Fitting a nanobody to the strands and loop of an EssD-like domain

The chemical problem at this site was one of mixed character. Its strands expose greasy side chains among polar and charged ones, and an adjoining loop carries acids, so a binder must cover hydrocarbon without stranding groups that need water or a partner. The target was a type VII secretion system EssD-like domain-containing protein from Pseudomonadota. Everything said here about binding is a prediction, with structures and outcomes computed rather than measured.

Target sequence: MGLSDSGLHAKYRHNENGSLKSATAKIRTEDLGKGTSTNSSSRIFARNLGCEGDDAGHAIGNRLGGSGGKSNVFPQAPSVNRGEFRDFEGDVAESVKRGSNVIVRVVPQYDEGSTRPHSILYQARVDGSTESRIFLNPCSCNC

Starting nanobody: EVQLVESGGGVVQPGGSLRLSCVASRIISRLFVIAWYRQTPGNQRDWLATISNDDKTYYADSVKGRFTVSRDNAKNTVYLQMNSLRPEDTALYYCRDLADDYWGQGTLVTVSS

Modelled complex:
């Protein structure tokens, strides 16, 4: 109820140090393919929290309707984006296309005091059944 | 409500082994994603290992090959098997429920000759 043409309805929480604590969204069929690319502001934000070689990774994926803005990005190793993380987002998109009720929750994991996550917990609730995945986020720079 | 309790800490010689346990209280019947952390004196807590609800496991480089995380869902318990222990592994070890952000109280491991 209260749907809008303006994009994905998501909730974001951030830690006191500015890093992403969690992103949660209900993904609907009309959200697919409506995400936006990162911009200079979000890339600077992610670089400041992570390391030189990091991308500004979408927490809620672009293909799932996720924004490229600062609220939805975390510093992510480029190599992580190409495989398992992307594949899991694809599985979620397929569930949405089939008409399933889909809620995703993305929770970057940190060493205490750190602003760069060492891994990402990804939870997808599909028609009441929850799958959880962990994606490593190895640092290739001087972290 | 959930309570996490670590146990199995103690004193061991370098090269020795210990197995830590993380048990969820009877109030919660599930463990989704559990991580182990440790805290050395004067430092913040560092991540060591995570086990997901599909039993895939993940390790920090500092412990890979020496530590193994596992679970027994019938006992609602997650284990951390620590082998080839070194003095620098001396720390307070915590388990953490990543889904609901609960921490245990910690169990002390001391590695000294």
């Amino acid at each position: 109820m209260g749907l809008s043409d303006s994009g994905l309805h998501a909730k974001y929480r951030h830690n006191e140090n500015g890093s992403l604590k969690s992103a949660t969204a209900k993904i609907r069929t009309e959200d697919l393919g409506k995400g936006t690319s990162t911009n200079s502001s979000s890339r600077i934000f992610a670089r400041n929290l992570g390391c030189e070689g990091d991308d500004a990774g979408h927490a809620i994926g672009n293909r799932l309707g996720g924004s490229g803005g600062k609220s939805n990005v975390f510093p992510q190793a480029p190599s992580v984006n190409r495989g398992e993380f992307r594949d899991f987002e694809g599985d979620v998109a397929e569930s949405v296309k089939r008409g399933s009720n889909v809620i995703v929750r993305v929770v970057p994991q940190y060493d205490e005091g750190s602003t760069r996550p060492h891994s990402i917990l990804y939870q997808a609730r599909v028609d009441g059944s929850t799958e959880s995945r962990i994606f490593l986020n190895p640092c290739s720079c001087n972290c | 409500e959930v309570q996490l309790v670590e146990s199995g800490g103690g004193v061991v010689q370098p090269g020795g082994s210990l197995r830590l346990s993380c048990v969820a209280s009877r109030i919660i019947s599930r463990l989704f994603v559990i991580a182990w952390y440790r805290q050395t004196p004067g430092n913040q807590r560092d991540w060591l290992a995570t086990i997901s609800n599909d039993d895939k496991t993940y390790y920090a480089d500092s412990v890979k090959g020496r530590f193994t995380v596992s679970r027994d869902n019938a006992k609602n318990t997650v284990y951390l098997q620590m082998n080839s222990l070194r003095p620098e592994d001396t720390a307070l070890y915590y388990c953490r429920d990543l889904a609901d952000d609960y921490w245990g109280q910690g169990t002390l491991v001391t590695v000294s000759s």

Numbering runs sequentially along each chain, without an antibody scheme. Initially, the binder's framework held the target loop: Tyr37 hydrogen-bonded to the backbone of target Tyr110, Trp47 used its backbone to bond to target Asp111, and Arg45 formed a salt bridge with target Glu112. The CDRs lay on the strands, around target Leu121 and Ile134. Each round was compared with the working design, the best up to that point.

Round 1 tried p.Ala99Gly in CDR3, and predicted binding was weaker. The alanine's backbone had hydrogen-bonded to target Arg105, whereas the glycine variant could not be placed reliably on the target. Glycine retains the same backbone groups, so its extra flexibility may have unsettled the loop. Ala99 stayed.

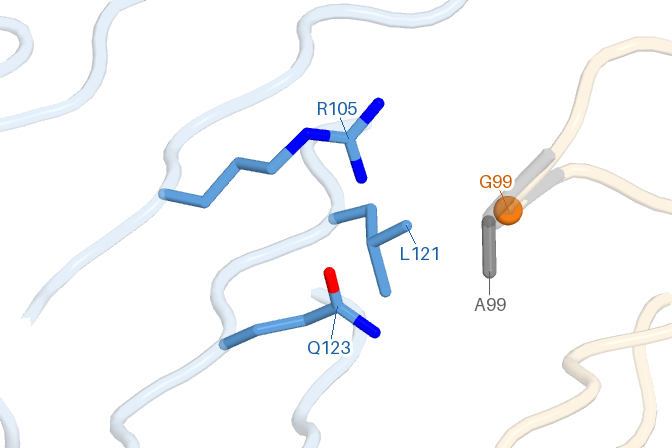
The p.Ala99Gly edit beside target Arg105, Leu121 and Gln123, with the old side chain gray, the new one orange and target residues blue. Each close-up shows one of several predicted models, with close polar atoms joined by dashes; only those that persist from model to model count as bonds in the text.

In round 2, p.Leu98Ile in CDR3 made predicted binding much stronger. Leucine had rested against target Gln109; isoleucine kept that contact and also reached target Leu121. The two are isomers, so shape was the likely cause: branching nearer the backbone may have put hydrocarbon where the target's leucine could meet it. Ile98 entered the working design.

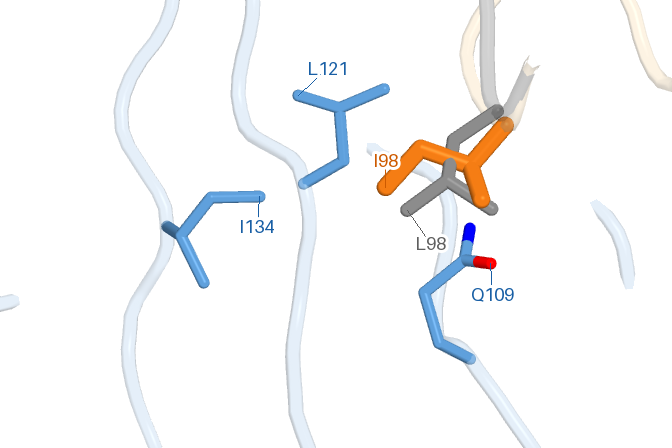
The p.Leu98Ile edit with target Gln109, Leu121 and Ile134.

Round 3 introduced p.Val33Ile in CDR1, which was predicted to improve binding. In the working design, valine only grazed target Ser132 and Ile134. Isoleucine brushed both of these and target Leu121 too. The contacts remained light, but an extra carbon plausibly filled a little space beside the nonpolar patch. Ile33 was carried forward.

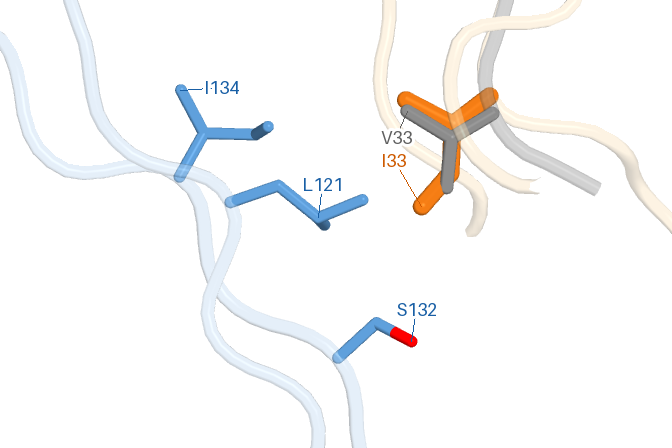
The p.Val33Ile edit with target Leu121, Ser132 and Ile134.

With p.Ile98Arg in round 4, predicted binding was far weaker. Isoleucine had fitted against target Gln109 and Leu121, but arginine yielded no dependable model of the complex. A long, charged side chain probably suited this spot poorly, since shielding a charge from water is costly without a partner. Ile98 remained.

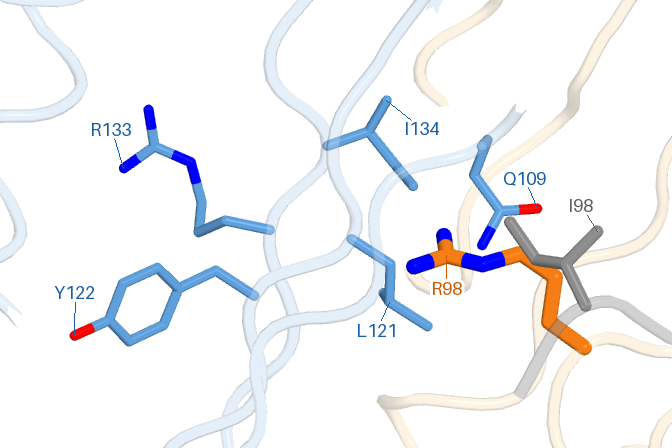
The p.Ile98Arg variant overlaid on the earlier pose, with target Gln109, Leu121, Tyr122, Arg133 and Ile134.

Round 5 made p.Asn53Asp in CDR2 and left predicted binding about the same. Both side chains just skimmed target Ser132. They are similar in shape, and the added charge presumably stayed in water at the interface's edge. The edit was not kept.

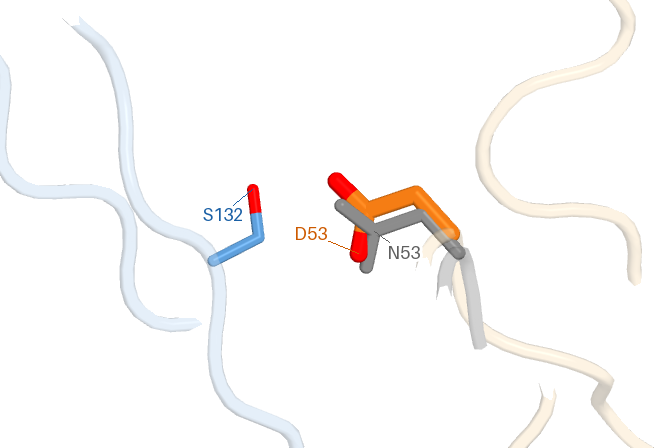
The p.Asn53Asp edit beside target Ser132.

The edit in round 6, p.Ile98Tyr, was predicted to impair binding severely. Tyrosine still lay against target Gln109 but lost isoleucine's contact with target Leu121, and the binder shifted on the target. The ring was probably too bulky for the space that the compact side chain had occupied. The working design kept isoleucine.

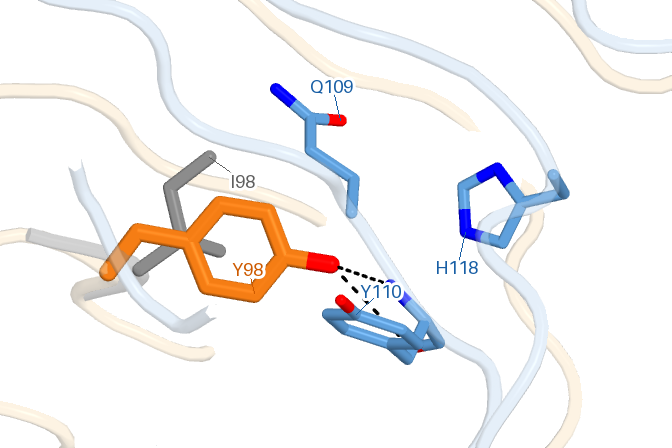
The p.Ile98Tyr edit, with the old binder overlaid on the new pose, near target Gln109, Tyr110 and His118.

Round 7 reversed a CDR2 charge with p.Asp54Lys, and predicted binding hardly moved. Aspartate had no consistent contact with the target, while lysine came only fleetingly against target Glu131. Opposite charges attract, but a glancing encounter on a wet surface is often worth little. Asp54 stayed.

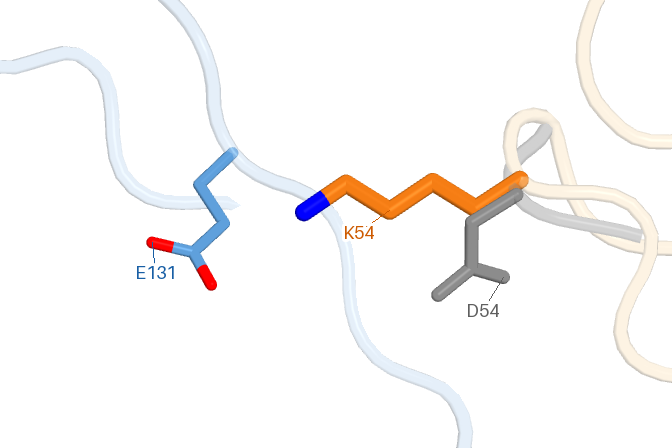
The p.Asp54Lys edit beside target Glu131.

Round 8 tested p.Ala99Ser, with essentially no change in predicted binding. Serine preserved alanine's backbone hydrogen bond to target Arg105 and added a bond to target Gln123. That new bond may simply have replaced ones that both groups had made with water. Alanine was retained.

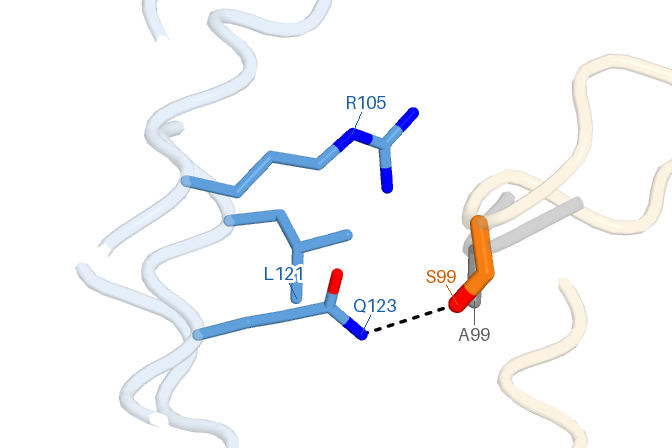
The p.Ala99Ser edit with target Arg105, Leu121 and Gln123.

For p.Ala99Gln in round 9, predicted binding was also about level. Like serine, glutamine kept the backbone bond to target Arg105 and gained a hydrogen bond to target Gln123. The position evidently had room for a longer side chain, though the added bond again brought no clear benefit. The working design was unchanged.

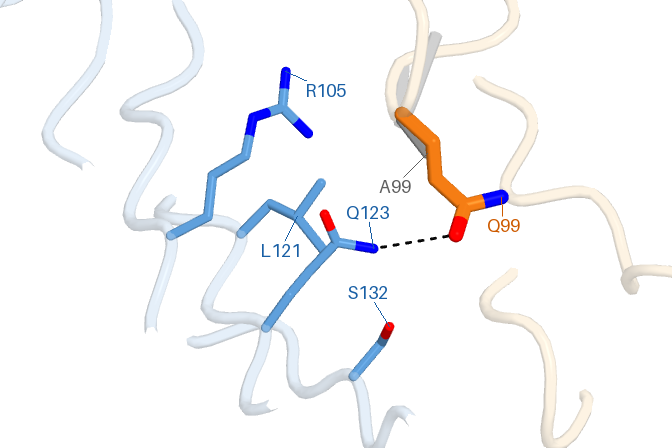
The p.Ala99Gln edit with target Arg105, Leu121, Gln123 and Ser132.

Round 10 shortened a CDR3 side chain with p.Ile98Val, and predicted binding was weaker. Valine still met target Gln109 and Leu121. Elsewhere, binder Phe32 settled against target Ser132 and binder Arg96 hydrogen-bonded to target Gln109. These contacts alone did not explain the decline, though valine, one carbon smaller, may have filled the space less completely. The edit was dropped.

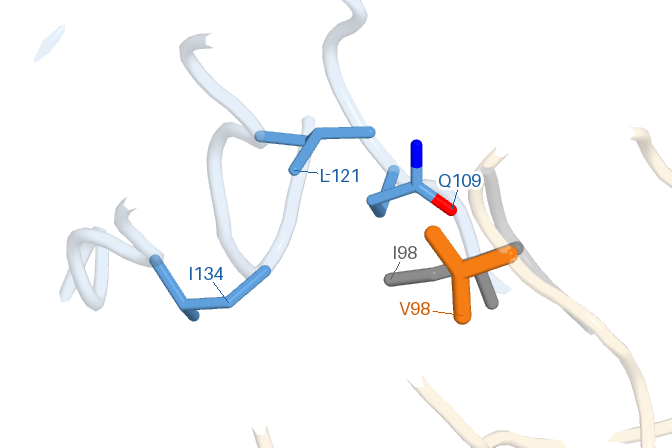
The p.Ile98Val edit with target Gln109, Leu121 and Ile134.

In round 11, p.Ile98Thr was predicted to impair binding greatly. Threonine stayed against target Gln109 and bonded to it through the backbone, but lost target Leu121. A salt bridge between binder Asp101 and target Lys21 appeared without making up the loss. Threonine resembles valine with a hydroxyl replacing a methyl, which suggests that branching was insufficient without nonpolar character. Ile98 was kept.

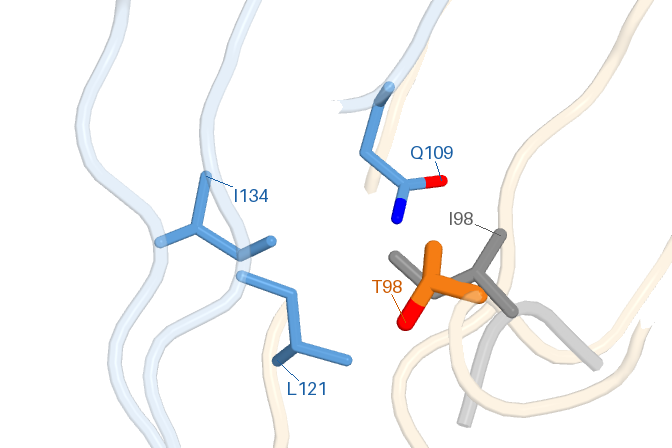
The p.Ile98Thr edit with target Gln109, Leu121 and Ile134.

Round 12 combined p.Asn53Asp/p.Ala99Glu, and predicted binding was much weaker. Previously, Asn53 had grazed target Ser132 and the Ala99 backbone had bonded to target Arg105; the variant had no trustworthy placement. Asp53 alone had been neutral, so the fault could have lain with Glu99 or with adding both acids together. Neither edit was adopted.

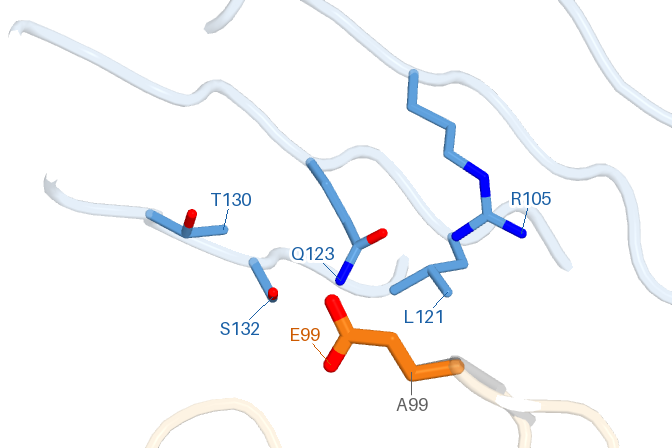
The p.Ala99Glu edit of this variant overlaid on the earlier pose, with target Arg105, Leu121, Gln123, Thr130 and Ser132.

Round 13 brought p.Ile33Arg to CDR1, weakening predicted binding sharply. Isoleucine had lightly touched target Leu121, Ser132 and Ile134, and with arginine no convincing complex emerged. A large, charged group was probably hard to accommodate over this mostly nonpolar patch. Ile33 stayed.

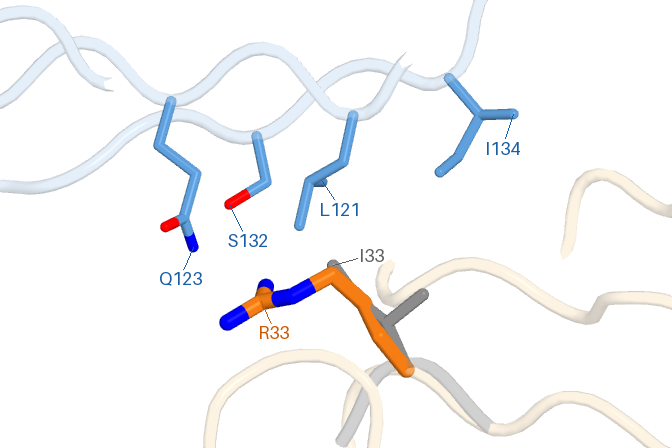
The p.Ile33Arg variant overlaid on the earlier pose, with target Leu121, Gln123, Ser132 and Ile134.

Predicted binding was also far weaker after p.Tyr58Arg, the CDR2 edit of round 14. Tyrosine had lain across target Ile134 and Leu136, whereas the arginine variant's position was uncertain. A broad ring is a natural cover for these greasy side chains, and exchanging it for a flexible cation likely sacrificed that fit. Tyr58 was retained.

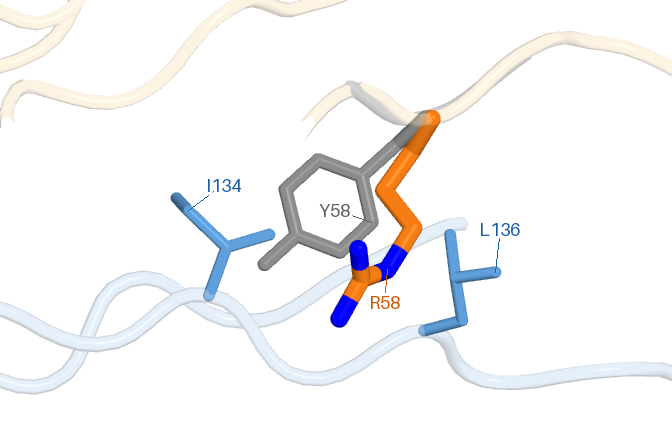
The p.Tyr58Arg variant overlaid on the earlier pose, with target Ile134 and Leu136.

Round 15 tried p.Ala99Thr, which had no appreciable effect on predicted binding. The backbone bond to target Arg105 persisted, and threonine added no contact. This fitted the idea that the backbone did much of the work at this position. Alanine remained in the working design.

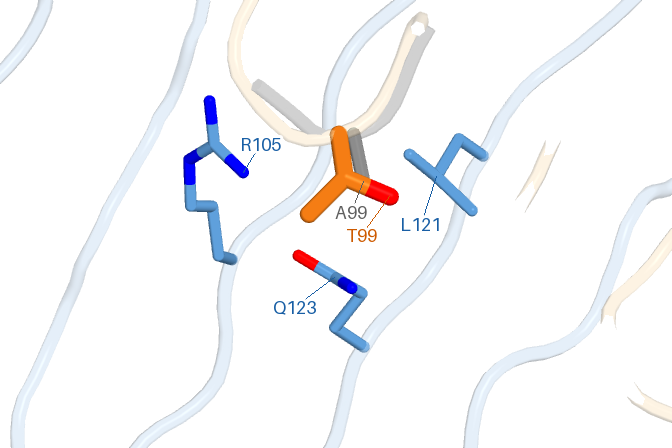
The p.Ala99Thr edit with target Arg105, Leu121 and Gln123.

Round 16 paired p.Phe32Leu/p.Ala99Glu, and predicted binding was stronger. In CDR1, neither phenylalanine nor leucine made lasting contact with the target. Glu99 kept the backbone bond to target Arg105 and added a hydrogen bond to target Gln123, as serine and glutamine had done without benefit. Its charge might have suited the nearby arginine, or Leu32 might have adjusted CDR1. Neither edit was tested alone, and Glu99 had fared badly alongside Asp53, so the credit belonged to the pair. Both were carried forward.

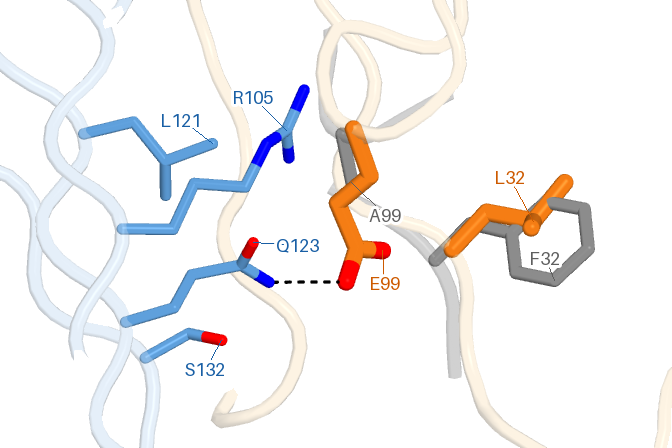
The p.Phe32Leu/p.Ala99Glu edits with target Arg105, Leu121, Gln123 and Ser132.

In round 17, p.Ile33Phe was predicted to impair binding heavily. Phenylalanine pressed more firmly on target Leu121 and Ser132 than isoleucine had, but lost the light contact with target Ile134. Closer contact need not mean better fit, and the rigid ring may have crowded a gap suited to a smaller group. Ile33 stayed.

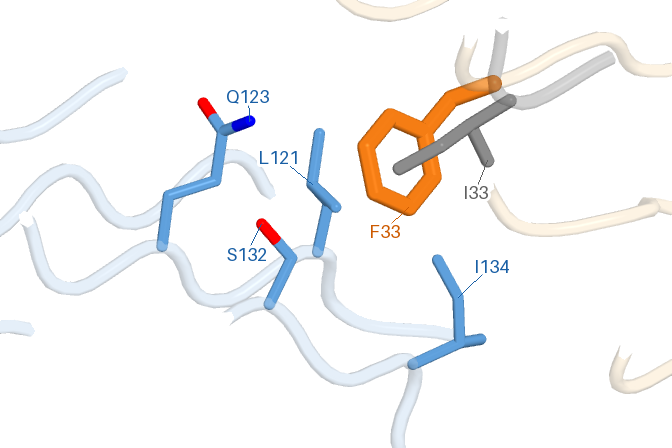
The p.Ile33Phe edit with target Leu121, Gln123, Ser132 and Ile134.

The best design overall came from round 16 and carried p.Phe32Leu/p.Val33Ile/p.Leu98Ile/p.Ala99Glu. Its predicted binding was much stronger than that of the starting nanobody, and its interface was modelled with confidence.

Final nanobody: EVQLVESGGGVVQPGGSLRLSCVASRIISRLLIIAWYRQTPGNQRDWLATISNDDKTYYADSVKGRFTVSRDNAKNTVYLQMNSLRPEDTALYYCRDIEDDYWGQGTLVTVSS

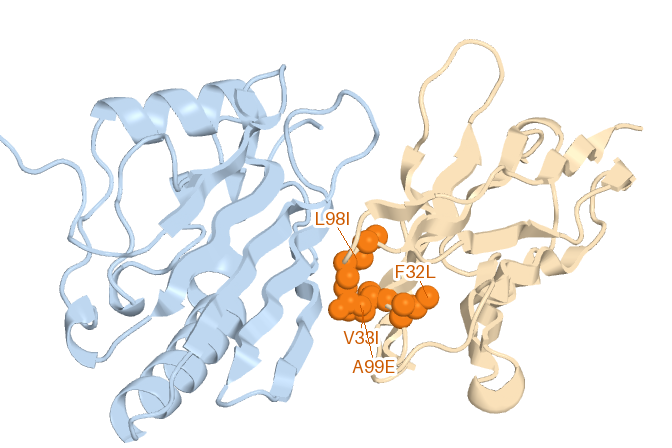
The whole final complex, with the target pale blue, the binder pale orange and side chains that differ from the start as orange spheres.

Taken together, the predictions favored well-fitted nonpolar side chains over the target's strands. Binder position 98 did best with isoleucine against target Gln109 and Leu121; leucine and valine were poorer, and threonine, tyrosine and arginine much poorer. Position 33 also favored isoleucine, with phenylalanine and arginine the ones to avoid. Position 58 preferred its tyrosine ring to arginine over target Ile134 and Leu136.

At binder position 99, the predictions favored preserving the backbone bond to target Arg105 and avoiding glycine. Neutral polar side chains were tolerated, while glutamate came out ahead with Leu32 and far behind with Asp53. Single charge edits at positions 53 and 54 mattered little.

The binder's framework supplied the rest of the modelled interface, with Tyr37, Gln44, Arg45 and Trp47 holding the target loop from Tyr110 to Glu112, and Trp47 also resting on target His118. These went unedited, as did two like-charge pairings, binder Asp46 near target Asp111 and binder Lys56 near target Arg133, so their effects remained untested. The predictions favored designs that combined this polar grip on the loop with snug hydrocarbon on the strands, keeping charge and excess bulk away from target Leu121.